User: The target is arginase from a Gemmatimonadota bacterium, with this sequence: MEIQLLAVPYDSGNRGVRMGAGPEALLNAGLERALREKGHRVHTKIAELPANSWHAEIQTSFELMRMLSSAVGDAVDSGRFPIVLAGNCNTAVGTIAGLGAQSTGVAWFDAHADFNTPETTASGFLDGTAVAIITGRCWTQLAATVPGFEPVSDDRVCLIGARDIDSLEGGLLDDSDVDVIEPRKLRTDLSSTLASIKQRVQEIYVHLDLDVLDAEVATANKYAVAGGLSIEDVEYALSRIGTELAIAGLTLSAYDPSADTDGAAATVAIRLICAAARFASRA

The starting design is a 63-residue minibinder: MVEILKQHWREMPDGSVIVLLKEEDEDGNVKYYVEILNPKTKTVEEIELTEEAFRKLLYALFR

Here is the predicted structure of the unmutated complex.
């Protein structure tokens, strides 16, 4: 399969620090080689802004989303499968825009729901709003600046492995048509959720926040939470997703190399990226 | 490196975004800002605040 790797090396608007160091660390750990050994042709691009463009996190984040929409669109138009390596989950707004928001579902692997709005958030982290932006609940005029972006209907979105959900955020989810699959319900609930999405669209965007994994399996970053998925759980879910729907694109996010002193999380991330690429090529 | 400690946002009816920002700079000093993003021009204006001014604006804009 022809693969376009797109590295977005930013964390909260800062290049190359914390989770923003993750994309290049995965490349240095042999991601390109691992994909080529599986029979893929691999093209790599680093998405970055001019050094003096930073003024505020939200401005930088939406500029990255706009750049990423174009880069993902170009990859698709060239017959390449886009794989985004990101620090922050909010880059997904740009990725979905480039894939075609009206033609895709969303399978969002994350310990968190990322469903806070400015009104519900306790922390104020922009990245905690990513799915809320995607579903059209906040930042609507900023999201409209991202080429090709339109809100994704709730009934095309599922959250997989979410287990650390704020109280007000949980209320928003309960009032939505977004499906939430807790870790313990993965093997009982995933098939019906995918069948429901398949009635509406044929393609699905896969978002892998590495902190979906149980902290004992791999420490992805400082936000790791107990009670997560095993590697086998994620591979099972990816296999089921690729069987029922065409995987249109992938993001691997939230890898902080400073939390990964023995390289185990990088190895797991590369394994999961290769698995997703394998199941995407079955279409 | 700069660390964001807390943000409060409001999307105004005209699409402008007001951000009250608390962050830690490279030297470990806590800094406070108000930022206004104009989505039409894609530009941000930023003014550094005292902690007291930050708290007053937070109550005035986000209660």
């Amino acid at each position: 399969m022809e693969i376009q790797l797109l590295a977005v090396p930013y964390d909260s608007g800062n290049r190359g620090v914390r989770m923003g160091a993750g994309p290049e660390a995965l490349l240095n750990a042999g991601l390109e080689r691992a994909l080529r050994e599986k029979g893929h042709r691999v093209h790599t691009k680093i998405a970055e802004l001019p050094a003096n463009s930073w003024h505020a996190e939200i401005q930088t984040s939406f500029e990255l989303m706009r750049m990423l929409s174009s880069a993902v669109g170009d990859a698709v138009d060239s017959g390449r499968f886009p794989i985004v390596l990101a620090g922050n989950c909010n880059t997904a707004v740009g990725t979905i825009a480039g894939l075609g928001a009206q033609s895709t579902g969303v399978a969002w692997f994350d310990a968190h729901a990322d469903f806070n709005t400015p009104e519900t958030t306790a922390s104020g982290f922009l990245d905690g709003t990513a799915v809320a932006i995607i579903t059209g609940r906040c930042w609507t005029q900023l999201a409209a600046t991202v080429p090709g972006f339109e809100p994704v209907s709730d009934d095309r979105v599922c959250l997989i492995g979410a287990r650390d959900i704020d109280s007000l955020e949980g209320g928003l989810l309960d009032d939505s048509d977004v499906d939430v699959i807790e870790p313990r319900k993965l093997r009982t609930d995933l098939s019906s959720t995918l069948a429901s999405i398949k009635q509406r669209v044929q393609e699905i965007y896969v978002h892998l926040d590495l902190d979906v994994l149980d902290a004992e399996v791999a420490t992805a970053n400082k936000y790791a939470v107990a009670g997560g998925l095993s590697i086998e759980d994620v591979e099972y879910a990816l296999s089921r997703i690729g069987t029922e729907l065409a995987i249109a694109g992938l993001t691997l996010s939230a890898y902080d190399p400073s939390a990964d002193t023995d390289g185990a999380a990088a190895t797991v991330a590369i394994r999961l990226i290769c698995a997703a690429a394998r199941f995407a090529s079955r279409a | 490196m700069v660390e964001i400690l807390k943000q409060h946002w409001r999307e105004m009816p005209d699409g402008s975004v007001i951000v009250l920002l608390k962050e830690e700079d490279e030297d470990g000093n806590v800094k406070y800002y108000v930022e206004i993003l104009n989505p039409k021009t894609k530009t941000v204006e930023e003014i550094e605040l005292t902690e007291e001014a930050f708290r007053k604006l937070l109550y005035a804009l986000f209660r």

Where does it sit?

Reply: Its strands lie against target helices and loops that present nonpolar side chains, including Ile58, Trp139 and Leu142, alongside polar ones such as Gln59 and Arg66. All structures and binding outcomes here are computed, not measured.

User: What happens with the binder edits Trp9→Val and Gly15→Thr?

Reply: The mutant ranks about the same, so the start remains the working design. Val9 keeps the target's Trp139 and reaches its Ile58, but loses its Pro118 and Gly124 to Leu126. Thr15 adds a backbone hydrogen bond to target Gln141, which may offset that loss.

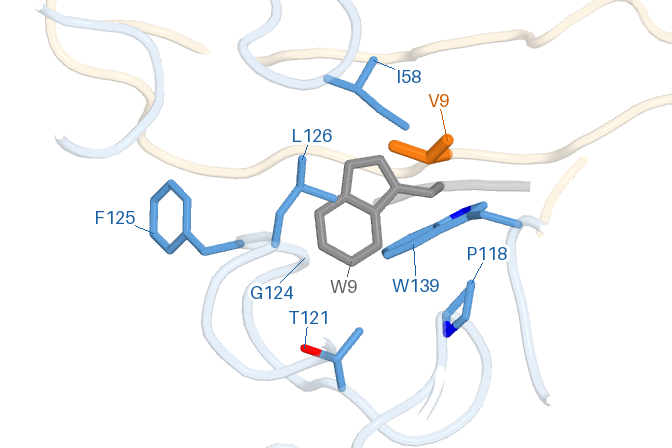
Trp9→Val near target Ile58, Leu126 and Trp139, with the old side chain gray, the new one orange and target residues blue. The close-ups each come from a single predicted structure, whose polar contacts are dashed; only those that persist from model to model count as bonds in the text.

User: And Leu37→Pro with Val44→Ile?

Reply: This pair ranks lower and is dropped. Leu37 originally rests against target Ile58 and Leu142, and Val44 against target Ala56 and Gln59, but the mutant cannot be placed reliably. Proline lacks a backbone NH and may disrupt its strand.

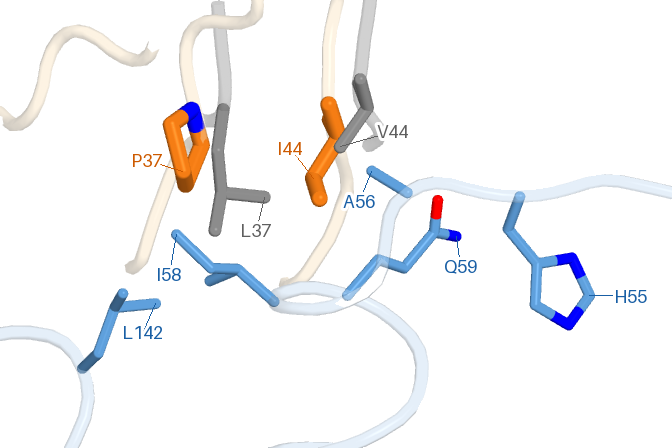
Leu37→Pro and Val44→Ile with target Ala56, Ile58, Gln59 and Leu142.

User: What about Pro39→Val?

Reply: It ranks far better and becomes the working design. In this loop, proline touches target Leu142, while valine also reaches Gln141. Binder Pro13 gains a backbone hydrogen bond to that glutamine, and binder Lys42 no longer holds its charge near target Arg66. A less constrained loop may settle more comfortably.

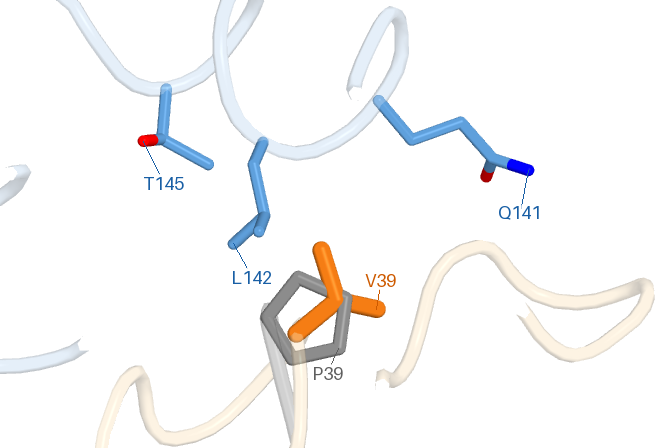
Pro39→Val beside target Gln141, Leu142 and Thr145.

User: Glu35→Arg?

Reply: It is predicted to diminish binding and is not kept. This third-strand position shifts from target Ala56 to Trp54, and a backbone hydrogen bond to target Gln59 passes from binder Val44 to Lys42. Neither exchange clearly explains the decline.

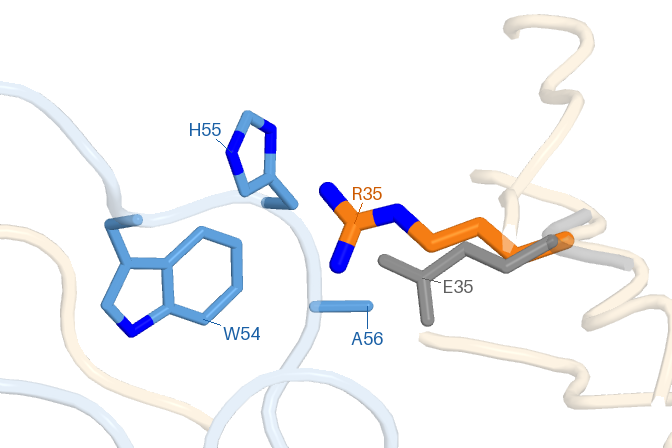
Glu35→Arg near target Trp54, His55 and Ala56.

User: How do Glu3→Arg and Glu11→Asp fare?

Reply: They rank worse, so both glutamates stay. Position 3 has no lasting contact either way. The shorter Asp11 hydrogen-bonds to target Trp139 instead of lying against it, and binder Trp9 loses its bond to the target's Gly124 backbone, possibly loosening the first strand.

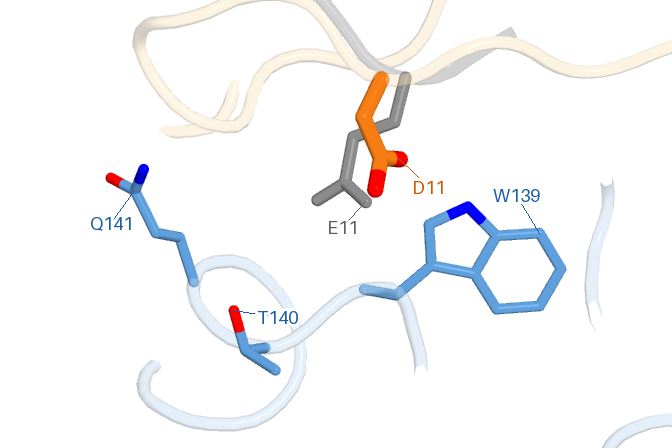
Glu11→Asp beside target Trp139, Thr140 and Gln141.

User: Met1→Val and Glu3→Tyr?

Reply: The ranking is essentially unchanged, and neither is kept. Tyr3 gains a hydrogen bond to target Lys222, but Val1 only grazes target Val17 and Arg18, where methionine nestles. The effects may cancel.

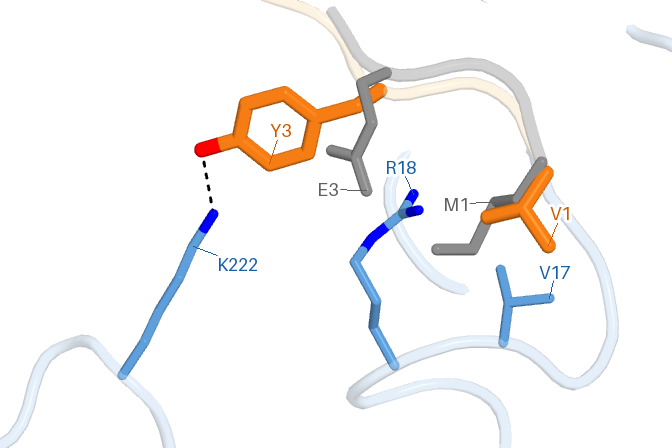
Met1→Val and Glu3→Tyr with target Val17, Arg18 and Lys222.

User: What of Val19→Thr with Leu21→Ala?

Reply: This mutant is more likely to bind, by the model, and both edits carry forward. Val19 only skims target Ile58, and neither new second-strand residue holds a contact, so the benefit looks indirect. Elsewhere, binder Val2 gains a backbone hydrogen bond to target Asn14.

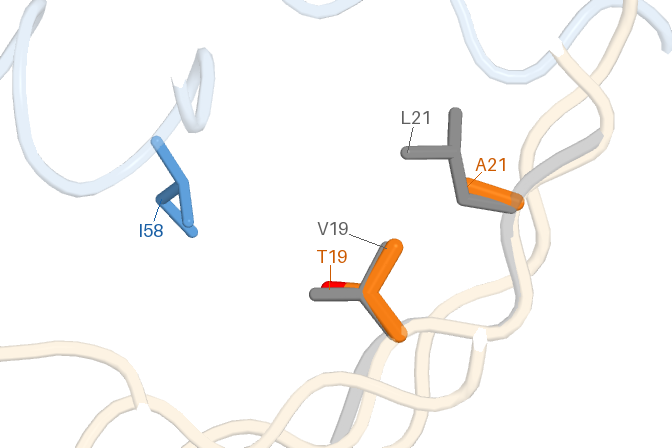
Val19→Thr and Leu21→Ala with target Ile58.

User: Lys6→Glu and Val44→Phe?

Reply: They rank lower and are discarded. Glu6 loses lysine's hydrogen bond to the target's Ala122 backbone, plausibly because a carboxylate cannot donate one. Phe44 adds contact with target His55 but gives up valine's backbone bond to target Gln59. Either edit could be responsible.

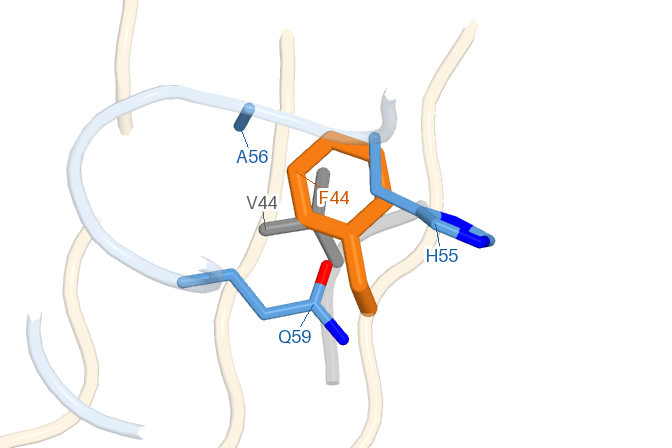
Val44→Phe near target His55, Ala56 and Gln59.

User: What if Glu35→Arg comes with Lys42→Asp?

Reply: Together they are predicted to boost binding, and both join the working design. On the fourth strand, Lys42 lies against the target's positively charged Arg66. Asp42 forms a salt bridge with it and a hydrogen bond to target Gln59, despite target Glu63 nearby. Arg35 hardly makes contact and ranks worse alone in an earlier design, so aspartate is the likelier contributor.

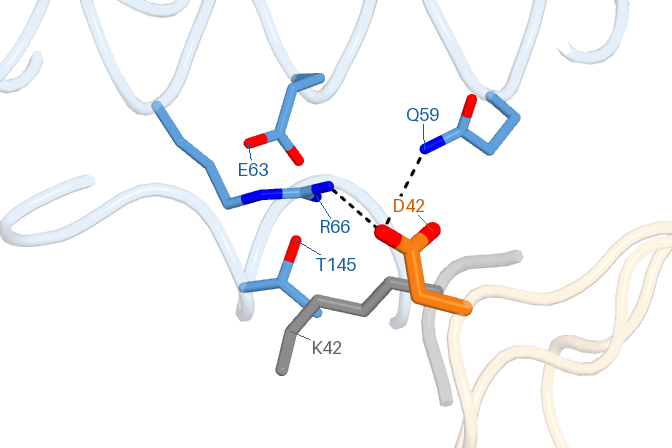
Lys42→Asp among target Gln59, Glu63 and Arg66.

User: Leu5→His and Arg35→Pro?

Reply: The mutant ranks far worse and is dropped. Both positions have little contact before or after, but binder Ile4 leaves target Glu57 and Phe125, and binder Gln7 loses its backbone pairing with target Ser123. Proline may distort the sheet, though histidine's role is not separated.

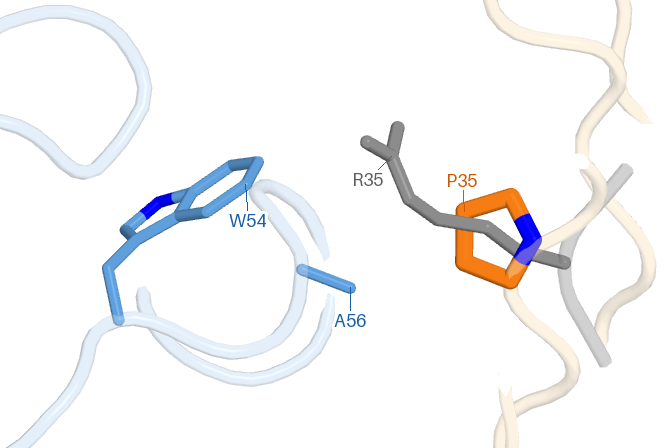
Arg35→Pro beside target Trp54 and Ala56.

User: How about Asp42→Glu with Val44→Ile?

Reply: Binding is less likely, by the model, so neither stays. Glu42 retains the salt bridge to target Arg66 but holds target Gln59 only through a backbone bond, while Ile44 loses target Ala56. The larger side chains may fit less snugly.

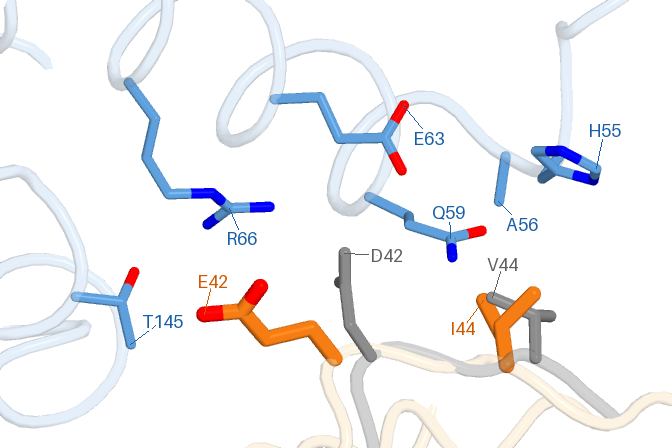
Asp42→Glu and Val44→Ile near target Ala56, Gln59 and Arg66.

User: Met1→Asp?

Reply: It ranks roughly level, and methionine stays. Both residues touch target Val17, suggesting a tolerant chain end.

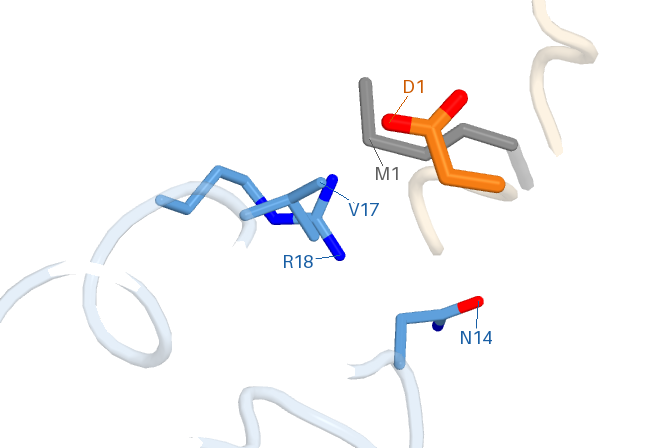
Met1→Asp with target Asn14, Val17 and Arg18.

User: Ile18→Leu and Glu23→Gln?

Reply: These rank higher and carry forward. Position 18 has no stable contact either way, and position 23 still just brushes target Trp54. Binder Val2 now leans on that tryptophan, but the contacts explain little more.

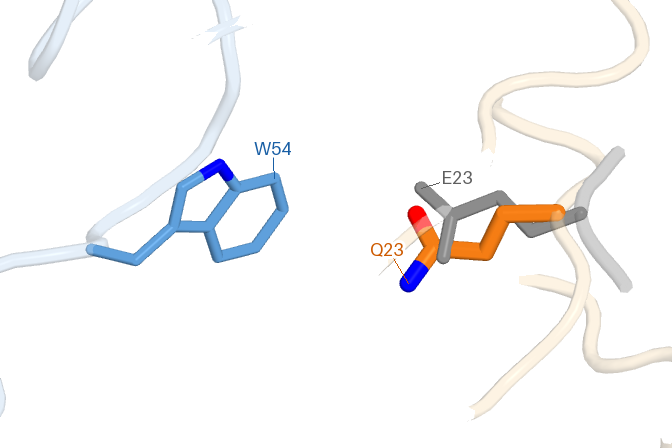
Glu23→Gln beside target Trp54.

User: What do Asp14→Ser and Asp42→His do?

Reply: They are predicted to diminish binding and are set aside. Ser14 loses a backbone hydrogen bond to target Gln141. His42 touches target Arg66 and Thr145 but forfeits the salt bridge and the bond to target Gln59, consistent with negative charge mattering here.

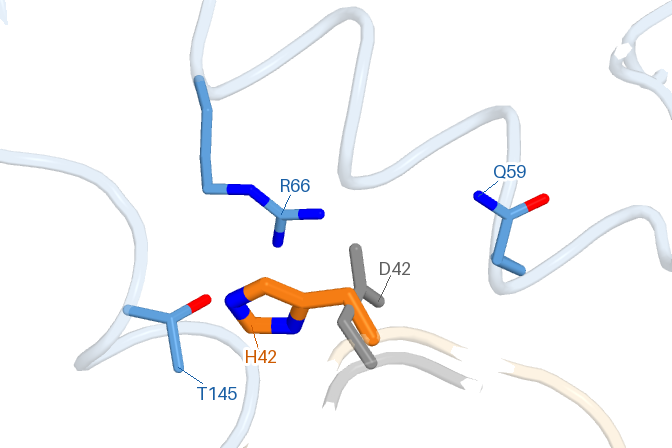
Asp42→His near target Gln59, Arg66 and Thr145.

User: Val2→Ile and Trp9→Gln?

Reply: This mutant ranks worse, leaving the working design unchanged. Ile2 loses a backbone bond to target Arg18. Gln9 keeps target Trp139 but not Pro118, Gly124 or Leu126. Since the earlier Val9 mutant holds level, nonpolar character may matter more than size, though neither comparison isolates position 9.

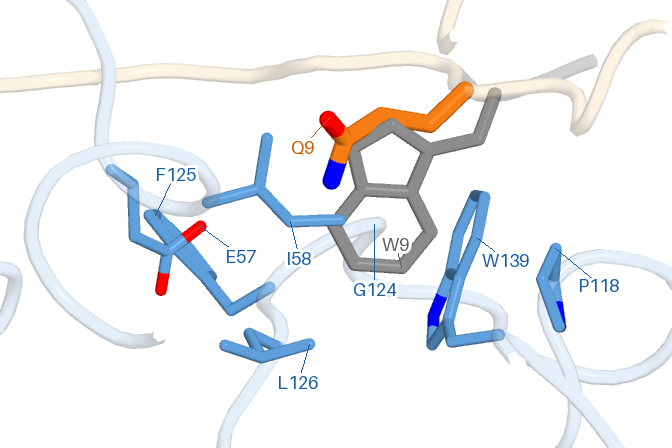
Trp9→Gln among target Pro118, Gly124, Leu126 and Trp139.

User: And Asp14→Phe with Leu37→Phe?

Reply: The pair ranks far lower and is rejected. Phe37 adds target Ile58 to leucine's contacts, but binder positions 13, 14 and 39 all lose their hold on target Gln141. The added bulk may displace those loops.

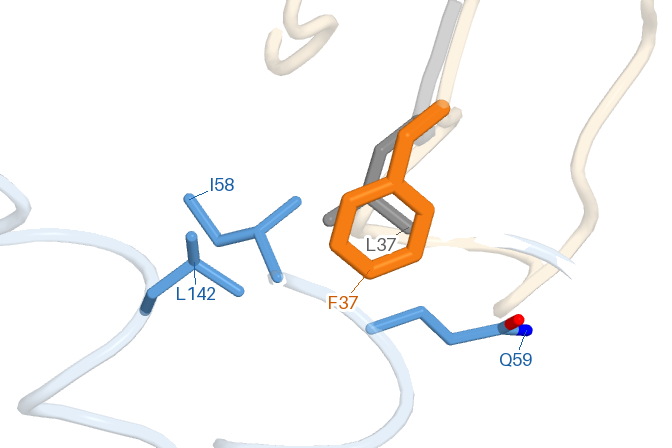
Leu37→Phe beside target Ile58, Gln59 and Leu142.

User: Glu11→Tyr and Gln23→Arg?

Reply: This mutant is far less likely to bind, by the model, and is not kept. Tyr11 still touches target Trp139 and adds a bond to the target's Thr140 backbone, while Arg23 remains peripheral. However, binder Pro13 and Asp14 lose their backbone bonds to target Gln141, and binder Val2 leaves target Trp54, which may outweigh the gain.

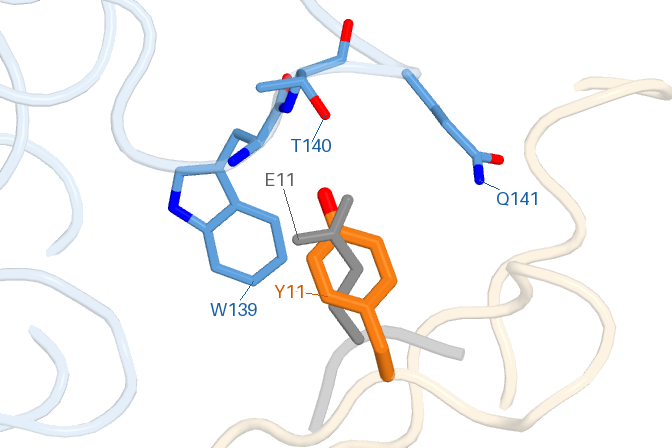
Glu11→Tyr near target Trp139, Thr140 and Gln141.

User: Which design is best overall?

Reply: The one carrying Ile18→Leu, Val19→Thr, Leu21→Ala, Glu23→Gln, Glu35→Arg, Pro39→Val and Lys42→Asp. It ranks far better than the start, with a confidently predicted interface.

Its sequence is: MVEILKQHWREMPDGSVLTLAKQEDEDGNVKYYVRILNVKTDTVEEIELTEEAFRKLLYALFR

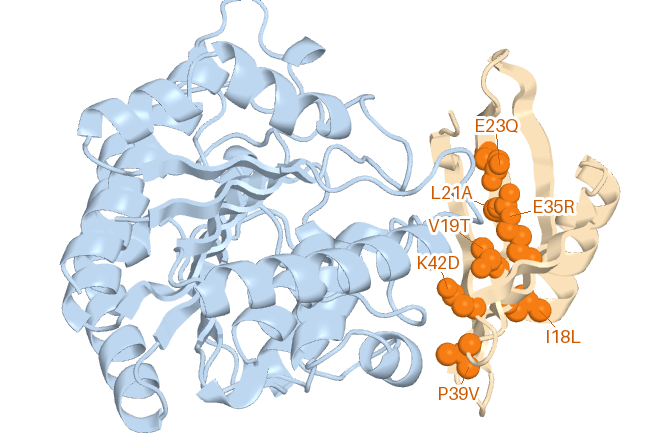
The final complex, with the target pale blue, the binder pale orange and side chains that differ from the start as orange spheres.

User: What does this target want from a binder?

Reply: The predictions favor valine at binder position 39, against target Gln141 and Leu142, with backbone bonds from positions 13 and 14 to that glutamine. They favor a short acidic side chain at 42, facing target Arg66 and Gln59. Nonpolar contact comes from binder Trp9 against target Leu126 and Trp139, and from the moderately sized Leu37 and Val44 around target Gln59. Binder Lys6 and Gln7 hydrogen-bond to the target's Ala122 to Gly124 loop, while position 1 seems permissive.

Mostly on the evidence of paired edits, the predictions disfavor proline in the third strand, larger residues at 37, 42 or 44, glutamine at 9, and new contacts that come at the cost of the hold on target Gln141.